Mutating an antibody Fv against a cold-shock domain protein

The target was a CSD domain-containing protein from Nitrobacteraceae: MYTGTLVKYLDKRGFGFIAIGAGTDDDRAFFVHISELQKAGVDIPRVGEEFLFDVAEREDGKTRAINLRAL

The starting Fv, numbered sequentially along each chain, was: VH: QVQLQQSGAEVKKPGESLKISCKGSGYSFTYRSVGWVRQMPGKGLEWMGIINIGKSNTRYSPSFQGQVTISADKSISTAYMQWSSLKASDTAMYYCARQDFVIDEEYESATLLKGFIWGQGTMVTVSS VL: DIQMTQSPSTLSASVGDRVTITCRASQSISSYLAWYQQKPGKAPKLLIYQASKLLSGVPSRFSGSESGTEFTLTISSLQPDDFATYYCQQTYKLPYTFGQGTKLEIK

The predicted pose of the binder on its target:
């Protein structure tokens, strides 16, 4: 369970990235699909929005933010 | 596209106060950090300090501690540098700079760019 | 503070030359080194981050490498647009210090 901030969103592609390193040197950011944002009640994603979320690993080894809750 | 826009050039006299600004736009990196760099005429680049805009947590280079104030207003994505009493030796170009994320769509990853993207600079001239 | 020692201070070269510029860090910086190009009256432009990673849009004639605490910027075949001042910066530990700069001049 992580807390992070949407730092990038590619509107035409339908995905973005949530970063966890606010105020630190931690540089990790996690891919988030628009469907996960929509499940959390965010129809129009905006950079700067904060979320509680989990990270899931896919079969190909890639990771994604899931189970988002808007803060 | 994504830019840091700095306030305009300033011509001041010793003893005057000054506040200059640096505003982010586009994918503003407002929850992260904005750094400040001085370049005296004909000289190299000097790191002055950095502020995390979201936390308002400021770290100064030792030689600049107590010489300037770095601050931010998160609501308008703006960082500031402020002098209470300018000296002729403050004559310089002042840059703000930020980090960004580099996206790799193939690997579904974003990496914090460990380098800086710069504003256009604010020339401050202090002369009697 | 981590000191960055950059050399040479001035480099004279001709279009088509291969040039190298070196920075040495006073301690390990875990590849967190950036290279910038600055032209008179302009802000520095990021060329390379993490010692060897080229920023998108930067010509491929620029490259970076490292060995221990020594970092090198190489321009494989100089073009007229490349005459500028170059700076390294360590981005490992605050304060994020710069090298003294290298002015690349036309011979």
């Amino acid at each position: 369970m992580y807390t992070g901030t949407l730092v990038k969103y590619l509107d035409k592609r339908g995905f973005g990235f949530i970063a966890i390193g606010a105020g630190t040197d931690d540089d990790r950011a996690f891919f988030v699909h628009i469907s996960e944002l929509q499940k959390a009640g965010v129809d129009i994603p905006r950079v700067g929005e904060e979320f509680l979320f989990d990270v899931a690993e896919r079969e190909d080894g890639k990771t994604r933010a899931i189970n988002l809750r808007a803060l | 596209q994504v830019q840091l826009q700095q306030s305009g050039a300033e011509v001041k006299k010793p003893g005057e106060s000054l506040k200059i600004s640096c505003k982010g736009s586009g994918y503003s990196f407002t929850y992260r950090s904005v750094g400040w760099v001085r370049q005296m005429p004909g000289k190299g680049l000097e790191w002055m300090g950095i502020i995390n805009i979201g936390k308002s947590n400021t770290r100064y280079s030792p030689s600049f501690q107590g010489q300037v104030t770095i601050s931010a207003d998160k609501s308008i994505s703006t960082a500031y540098m402020q002098w209470s009493s300018l000296k002729a030796s403050d004559t310089a170009m002042y840059y703000c700079a930020r980090q960004d994320f580099v996206i790799d769509e193939e690997y579904e990853s974003a990496t914090l760019l460990k380098g800086f993207i710069w504003g256009q600079g604010t020339m401050v001239t202090v002369s009697s | 503070d981590i000191q960055m020692t950059q050399s040479p201070s001035t480099l004279s070269a001709s279009v088509g030359d291969r040039v190298t510029i070196t920075c040495r860090a006073s301690q390990s910086i875990s590849s967190y080194l950036a290279w910038y190009q600055q032209k008179p009256g302009k802000a520095p432009k990021l060329l390379i981050y993490q010692a060897s990673k080229l920023l998108s849009g930067v010509p491929s004639r620029f490259s970076g490498s490292e060995s221990g605490t020594e970092f090198t910027l190489t321009i494989s075949s100089l073009q007229p647009d490349d005459f500028a001042t170059y700076y390294c910066q360590q981005t490992y530990k605050l304060p994020y210090t710069f090298g003294q700069g290298t002015k690349l001049e036309i011979k």

All structures and binding effects here were computed rather than measured, and may be mistaken.

Step 1, VH F101L+Y107W, was classed as affinity-reducing in the prediction. In the starting baseline, F101 of CDR-H3 lay against target V7, K8, A19 and A29, while Y107 only grazed K62. The mutant could not be placed reliably, so its contacts were unknown. Leucine may have covered that largely nonpolar patch less well than a ring, though the tryptophan could also have contributed.

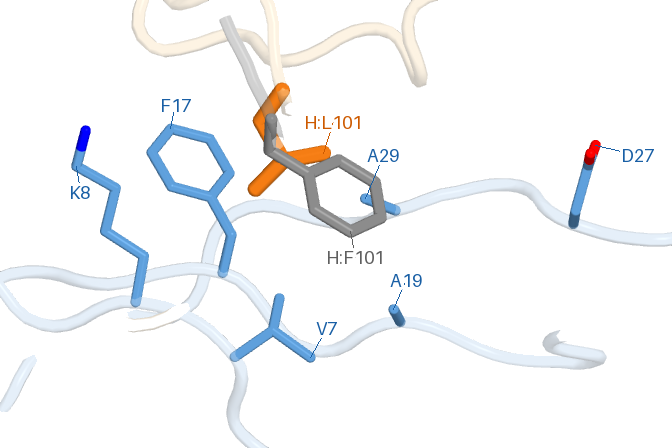
VH F101L near target V7, K8, A19 and A29, with the old side chain gray, the new one orange and target residues blue. These views use one predicted model apiece and draw its polar contacts as dashes; the text follows the consensus of the predictions, so the two can differ.

In step 2, the predicted verdict on VH Y27P+F101A was worsened binding, again without a dependable structure. Alanine removed the same ring, and proline replaced a CDR-H1 tyrosine that had rested on target K8. Both mutations took away packing surface, and either could have been responsible.

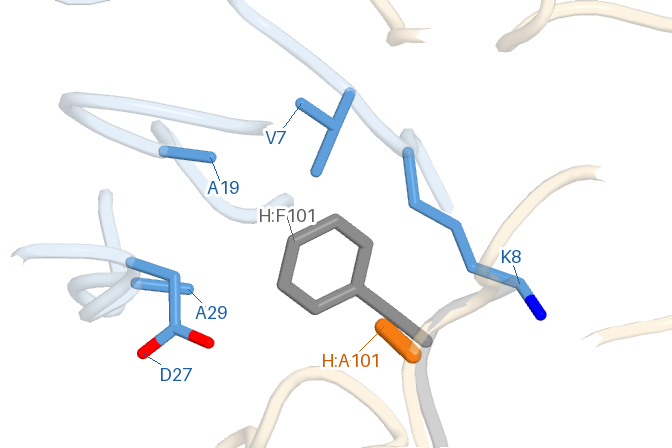
VH F101A beside target V7, K8, A19 and A29.

At step 3, VH E108V + VL Y96L was predicted to weaken binding greatly. E108 had lain on target F31 and formed salt bridges with R58 and R64, whereas VL Y96 had no consistent contact. No trustworthy pose emerged, but valine cannot pair with arginines, making the lost carboxylate the likelier cause.

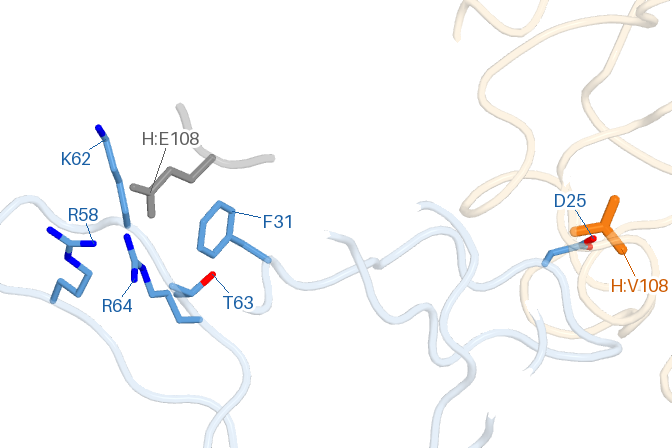
VH E108V overlaid on the earlier pose, near target F31, R58 and R64.

Modelled affinity after step 4, VH N52Y+S109T, stood above the baseline's, and both mutations were kept. In CDR-H2, N52 had hardly reached target A22 and G23; tyrosine packed against G23 and T24. A glycine leaves backbone exposed for a flat ring to lie on, which may explain the gain. T109 skimmed F17 just as serine had.

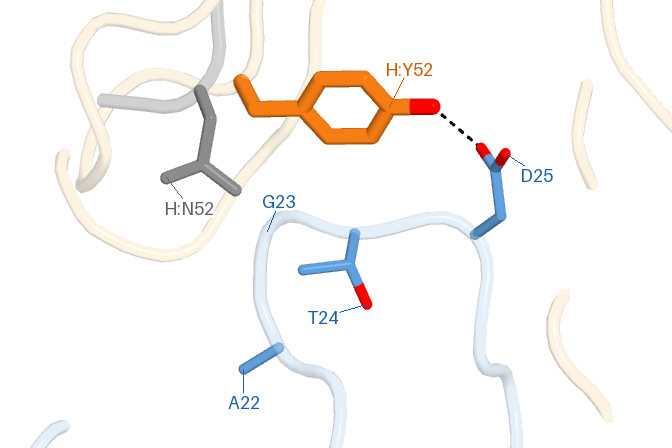
VH N52Y at the target loop from A22 to D25.

Step 5, VH Y31S+Y107E, was computed to be affinity-enhancing and became the baseline. Serine gave up the tyrosine's packing on target T5, V47 and G48, retaining only a brush with V47. E107 remained at the fringe of K62, and VH K114 gained a salt bridge to target D27. That bridge, or an acid near the lysine, may have helped, but the contacts gave no clear explanation.

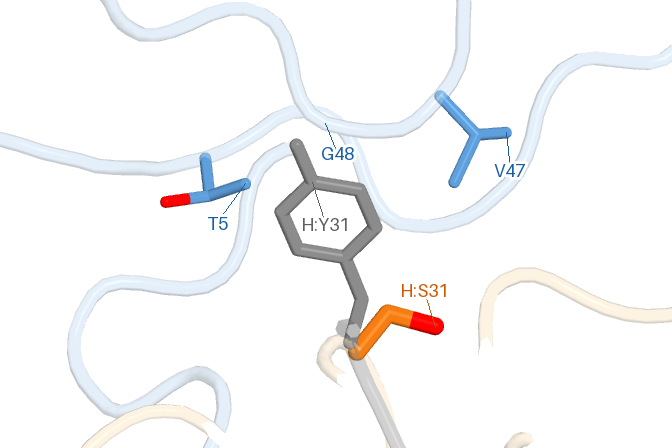
VH Y31S with target T5, V47 and G48.

For step 6, VH L112Y + VL Y96N, the computed verdict was much worse binding. Tyrosine extended the leucine's contact with target D27 to A19, while VL N96 lost a glancing contact with D25. The Fv shifted, VH E105 left target F15, and the hydrogen bond to K62 passed from the backbone of E106 to that of E107. The larger ring may have displaced CDR-H3.

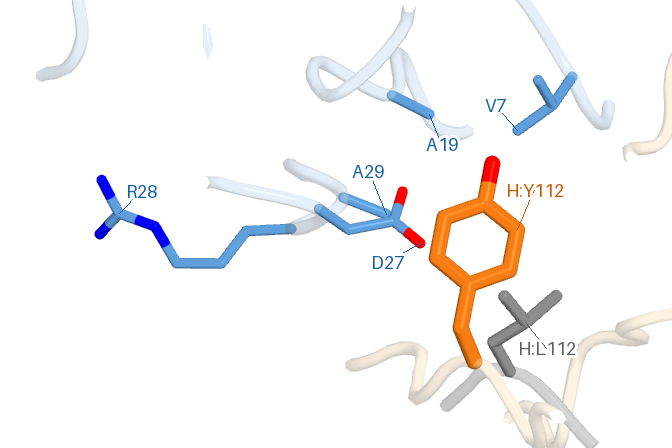
VH L112Y near target A19, D27 and R28.

In step 7, VH L112V + VL Y32F was predicted to weaken binding sharply. Valine touched target R28 as well as D27, and neither aromatic at VL 32 made steady contact. The pose moved again, taking VH Y52 off target G23 and E108 off K62. Perhaps leucine's shape set the spacing here, although neither substitution for it was tested alone.

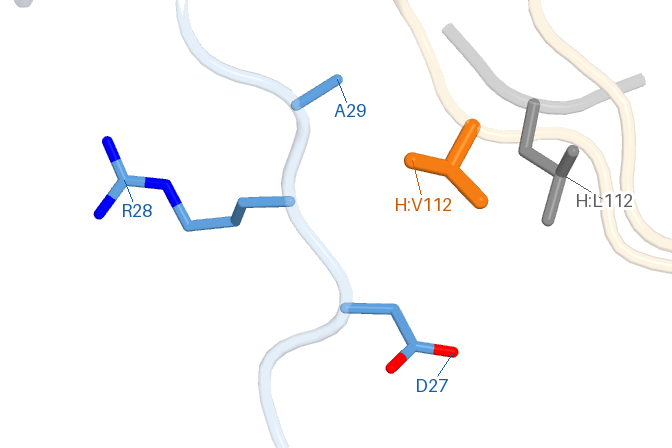
VH L112V against target D27 and R28.

Predicted affinity after step 8, VH Y52E+E105N, fell far below the baseline. Glutamate lost the ring's packing on target G23 and merely approached A22 and T24, in a loop already rich in aspartates. N105 lost both the salt bridge to R13 and the contact with F15. Two separate attachments went together, so their shares could not be separated.

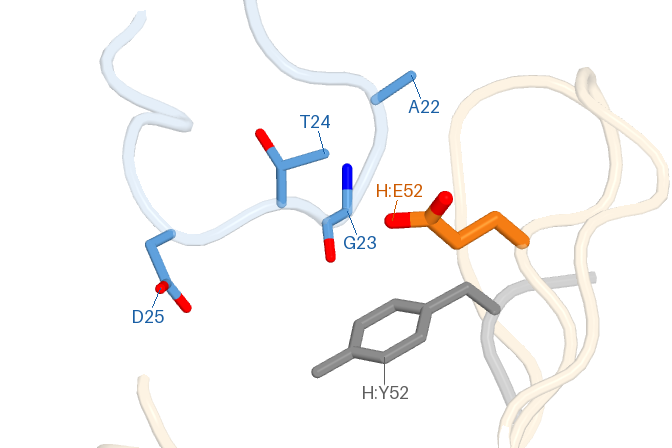
VH Y52E beside target A22, G23, T24 and D25.

The model classed step 9, VH R32I+T109G, as strongly affinity-reducing and gave no reliable complex. R32 had hydrogen-bonded to the backbone of target V7, which an isoleucine side chain cannot do. T109 had little contact with F17 to lose, but glycine might have loosened CDR-H3.

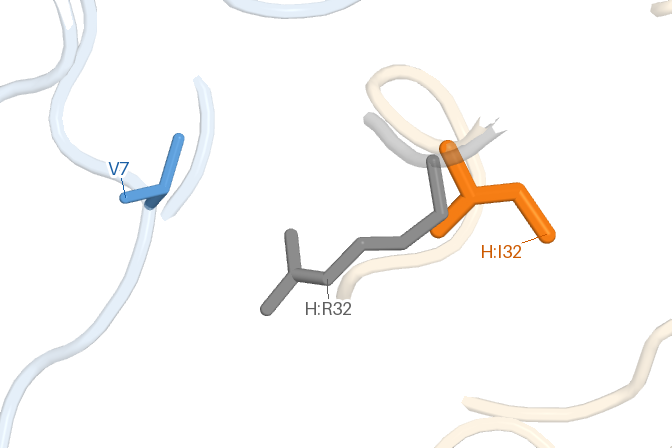
VH R32I overlaid on the earlier pose, beside target V7.

At step 10, the verdict on VH F101W+I103V was improved predicted binding, and the pair was carried forward. Tryptophan kept the packing on target V7 and A29 and the backbone hydrogen bond to K8, and added packing on K8, A19 and D27. Valine preserved the isoleucine's contacts with K8, L10 and F17. Elsewhere VH S31 and Q99 gained hydrogen bonds to the target backbone, while some other contacts lapsed. The broader indole probably filled the patch better.

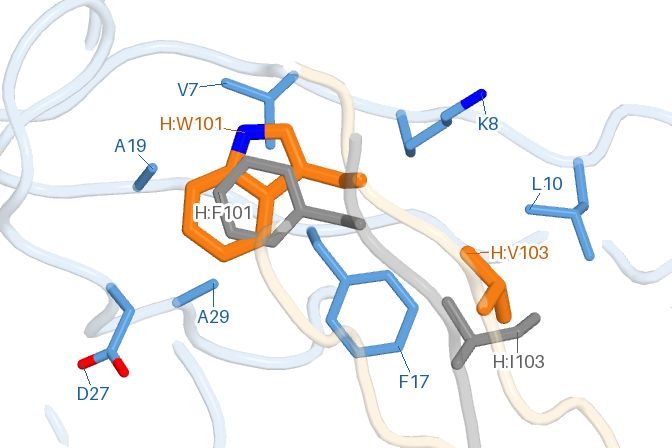
VH F101W+I103V among target V7, K8, L10, F17, A19, D27 and A29.

In step 11, VH Y52L+L112V was expected to weaken binding. Y52 had by now been packing on target T24 and D25 and hydrogen-bonding to D25. Leucine lay against G21, A22 and T24 but could not supply that bond. V112 held D27 and let go of D25, and the shifted pose lost the new bonds from VH S31 and Q99. The grip on this loop seemed to suffer overall.

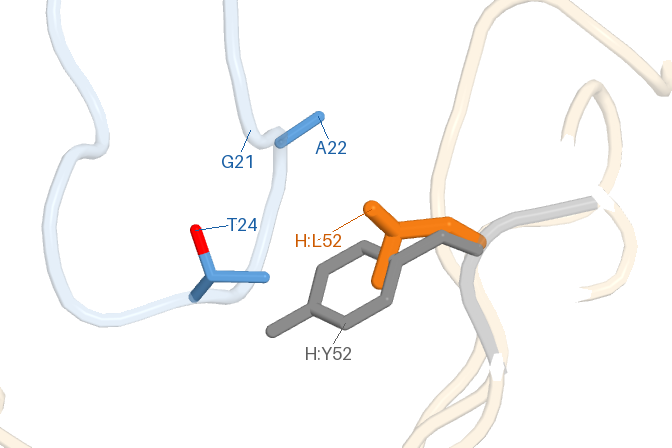
VH Y52L near target G21, A22 and T24, with the old binder overlaid on the new pose.

Computed affinity after step 12, VH D100Q+L112V, lay well beneath the baseline, with no credible pose. D100 had formed a salt bridge to target K8, which neutral glutamine could not reproduce. However, L112V had now appeared in three unfavorable pairs, so the lost charge was not the only suspect.

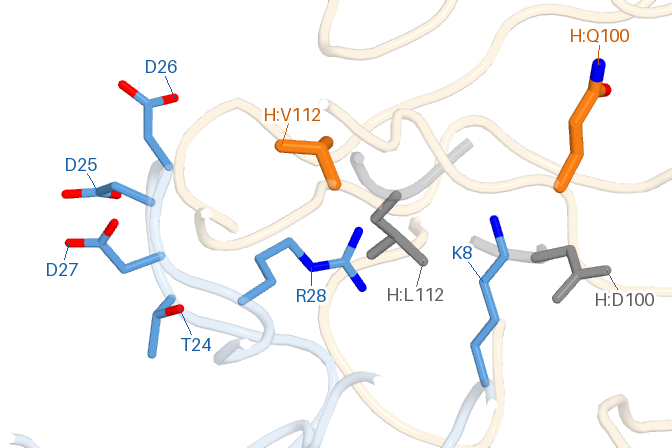
VH D100Q+L112V with target K8, D25 and D27.

Step 13, VL Y32R+L94Y, came out as affinity-enhancing in the model and gave a new baseline. In CDR-L1, arginine turned a hydrogen bond with target D27 into a salt bridge. In CDR-L3, L94 had scarcely met D25, whereas tyrosine packed on T24 and D25, hydrogen-bonded to the G23 backbone, and bonded to D25 through its own backbone. As the Fv resettled, VH Y52 moved to target A22 and G23, and VH K55 paired with E50. Both mutations plausibly suited an acidic loop with exposed backbone.

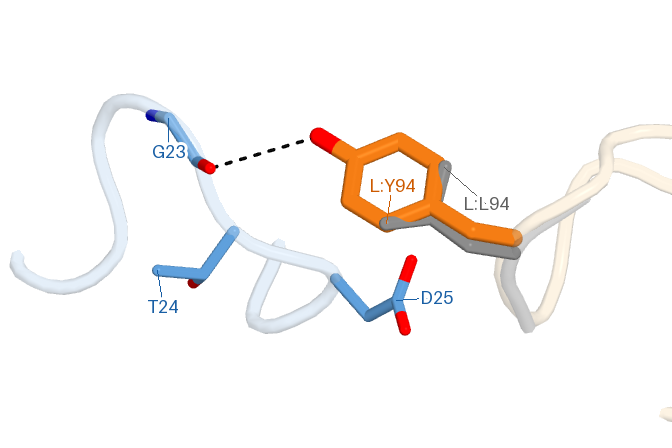
VL L94Y at target G23, T24 and D25, with the old binder overlaid on the new pose.

The modelled verdict on step 14, VH W101F+T109S, was a large deterioration in binding. Both positions reverted to their starting residues. Phenylalanine still covered target V7, A19 and A29 but lost D27 and the backbone bond to K8, and the shifted pose broke the VH K55 bridge to E50. Position 109 barely met F17 either way, which pointed to the smaller ring without isolating it.

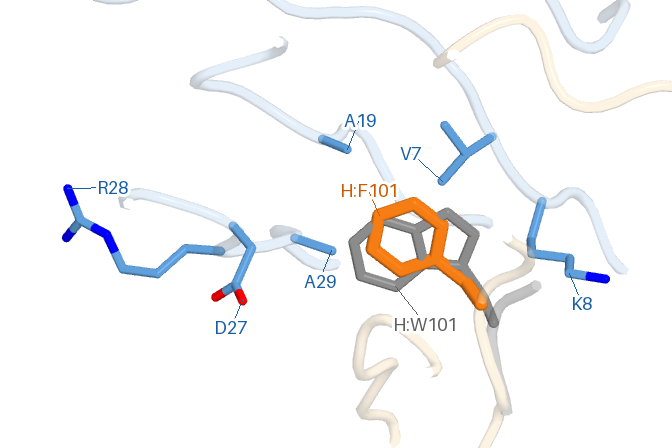
VH W101F against target V7, K8, A19, D27 and A29.

At step 15, VH E106W+A110I was predicted to reduce binding. W106 made no lasting contact, and the backbone hydrogen bond to target K62 disappeared. Isoleucine reached K8 in addition to the alanine's F17, but the pose moved and VH R32 lost its bond to target V7. The extra bulk may have pushed the surfaces out of register.

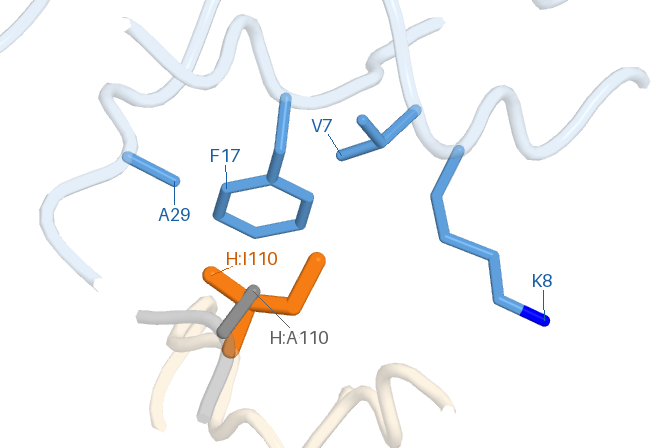
VH A110I near target K8 and F17.

Expected affinity after step 16, VH V103S+A110L, ended far under the baseline. Small, polar serine only brushed target K8 and F17, where valine had packed. Leucine spread from F17 to K8 and A29, yet the Fv shifted, again pulling VH R32 from target V7 and Y52 from A22. This fitted the idea of limited room at 110, though the lost packing at 103 could matter as much.

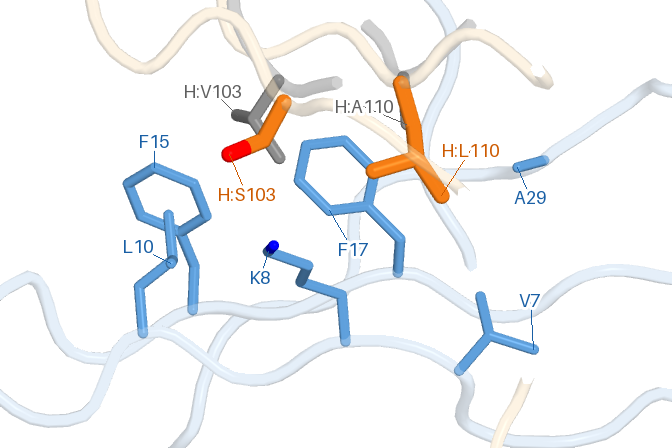
VH V103S+A110L around target K8, F17 and A29.

Step 17, VH Y27N+S33R, was predicted to be markedly affinity-reducing. Y27 no longer had a steady contact, and asparagine only grazed target V47. R33 traded the serine's light touch on G23 for loose contacts with G21, T24, D26 and D27, forming no salt bridge. In the altered pose, VH R32 and W101 lost their hydrogen bonds to target V7 and K8. The arginine may have crowded the interface without finding a partner.

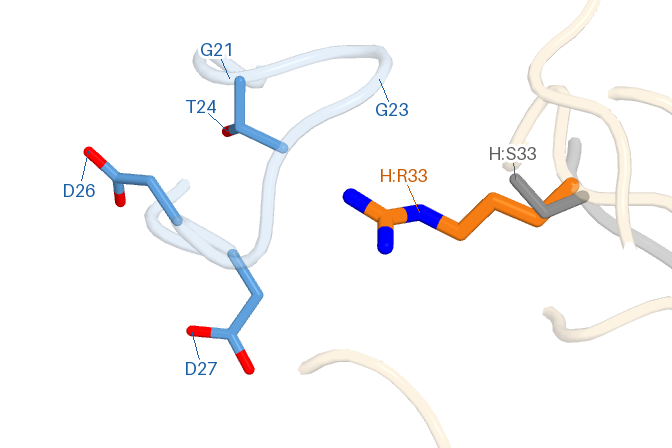
VH S33R near target G21, T24, D26 and D27.

For step 18, VH V103E + VL Y96N, the predicted verdict was essentially unchanged binding, and the baseline stayed. Glutamate kept the packing on target K8 and F17, reached L10 and added a salt bridge to K8, presumably using its methylenes in place of valine. VL N96 lost the tyrosine's hydrogen bond to target D25. A gain and a loss may have cancelled.

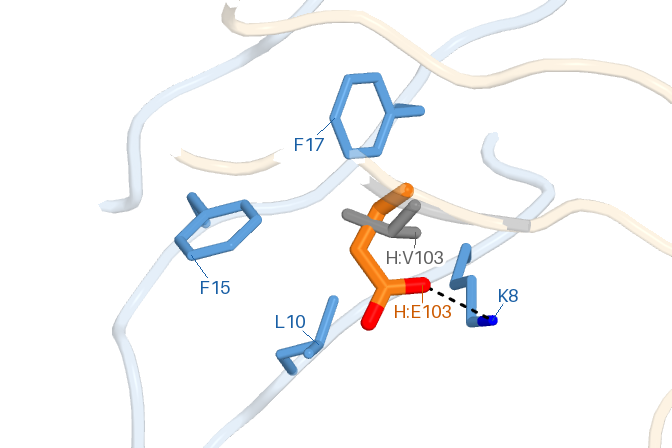
VH V103E with target K8, L10 and F17.

The best design was the one from step 13, carrying VH Y31S+N52Y+F101W+I103V+Y107E+S109T and VL Y32R+L94Y. It had a confidently modelled interface and was predicted to bind far better than the starting Fv.

Its sequence was: VH: QVQLQQSGAEVKKPGESLKISCKGSGYSFTSRSVGWVRQMPGKGLEWMGIIYIGKSNTRYSPSFQGQVTISADKSISTAYMQWSSLKASDTAMYYCARQDWVVDEEEETATLLKGFIWGQGTMVTVSS VL: DIQMTQSPSTLSASVGDRVTITCRASQSISSRLAWYQQKPGKAPKLLIYQASKLLSGVPSRFSGSESGTEFTLTISSLQPDDFATYYCQQTYKYPYTFGQGTKLEIK

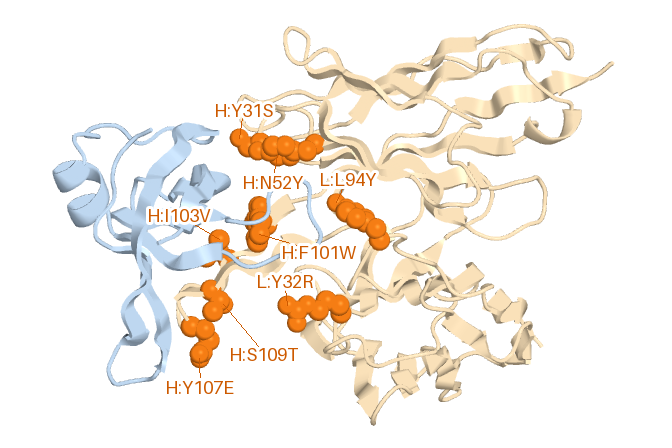
The final complex, with the target pale blue, the Fv pale orange and side chains that differ from the start as orange spheres.

Allowing for the mutations having come in pairs, the predictions favored a CDR-H3 that covered the target's strands. That meant a large aromatic at VH 101 over target V7, A19 and A29, enough aliphatic surface at 103 for K8 and F17, a small residue at 110 and leucine at 112. They also favored glutamates at VH 105 for target R13 and at 108 for R58 and R64, with VH R32 bonding to the V7 backbone. The target loop from A22 to D27 was best served by tyrosines at VH 52 and VL 94 and an arginine at VL 32. The changes to avoid were shrinking the ring at VH 101, removing paired charges, replacing the tyrosine at VH 52, and adding bulk at VH 33, 110 or 112, where extra contacts came with a displaced pose and weaker predicted binding.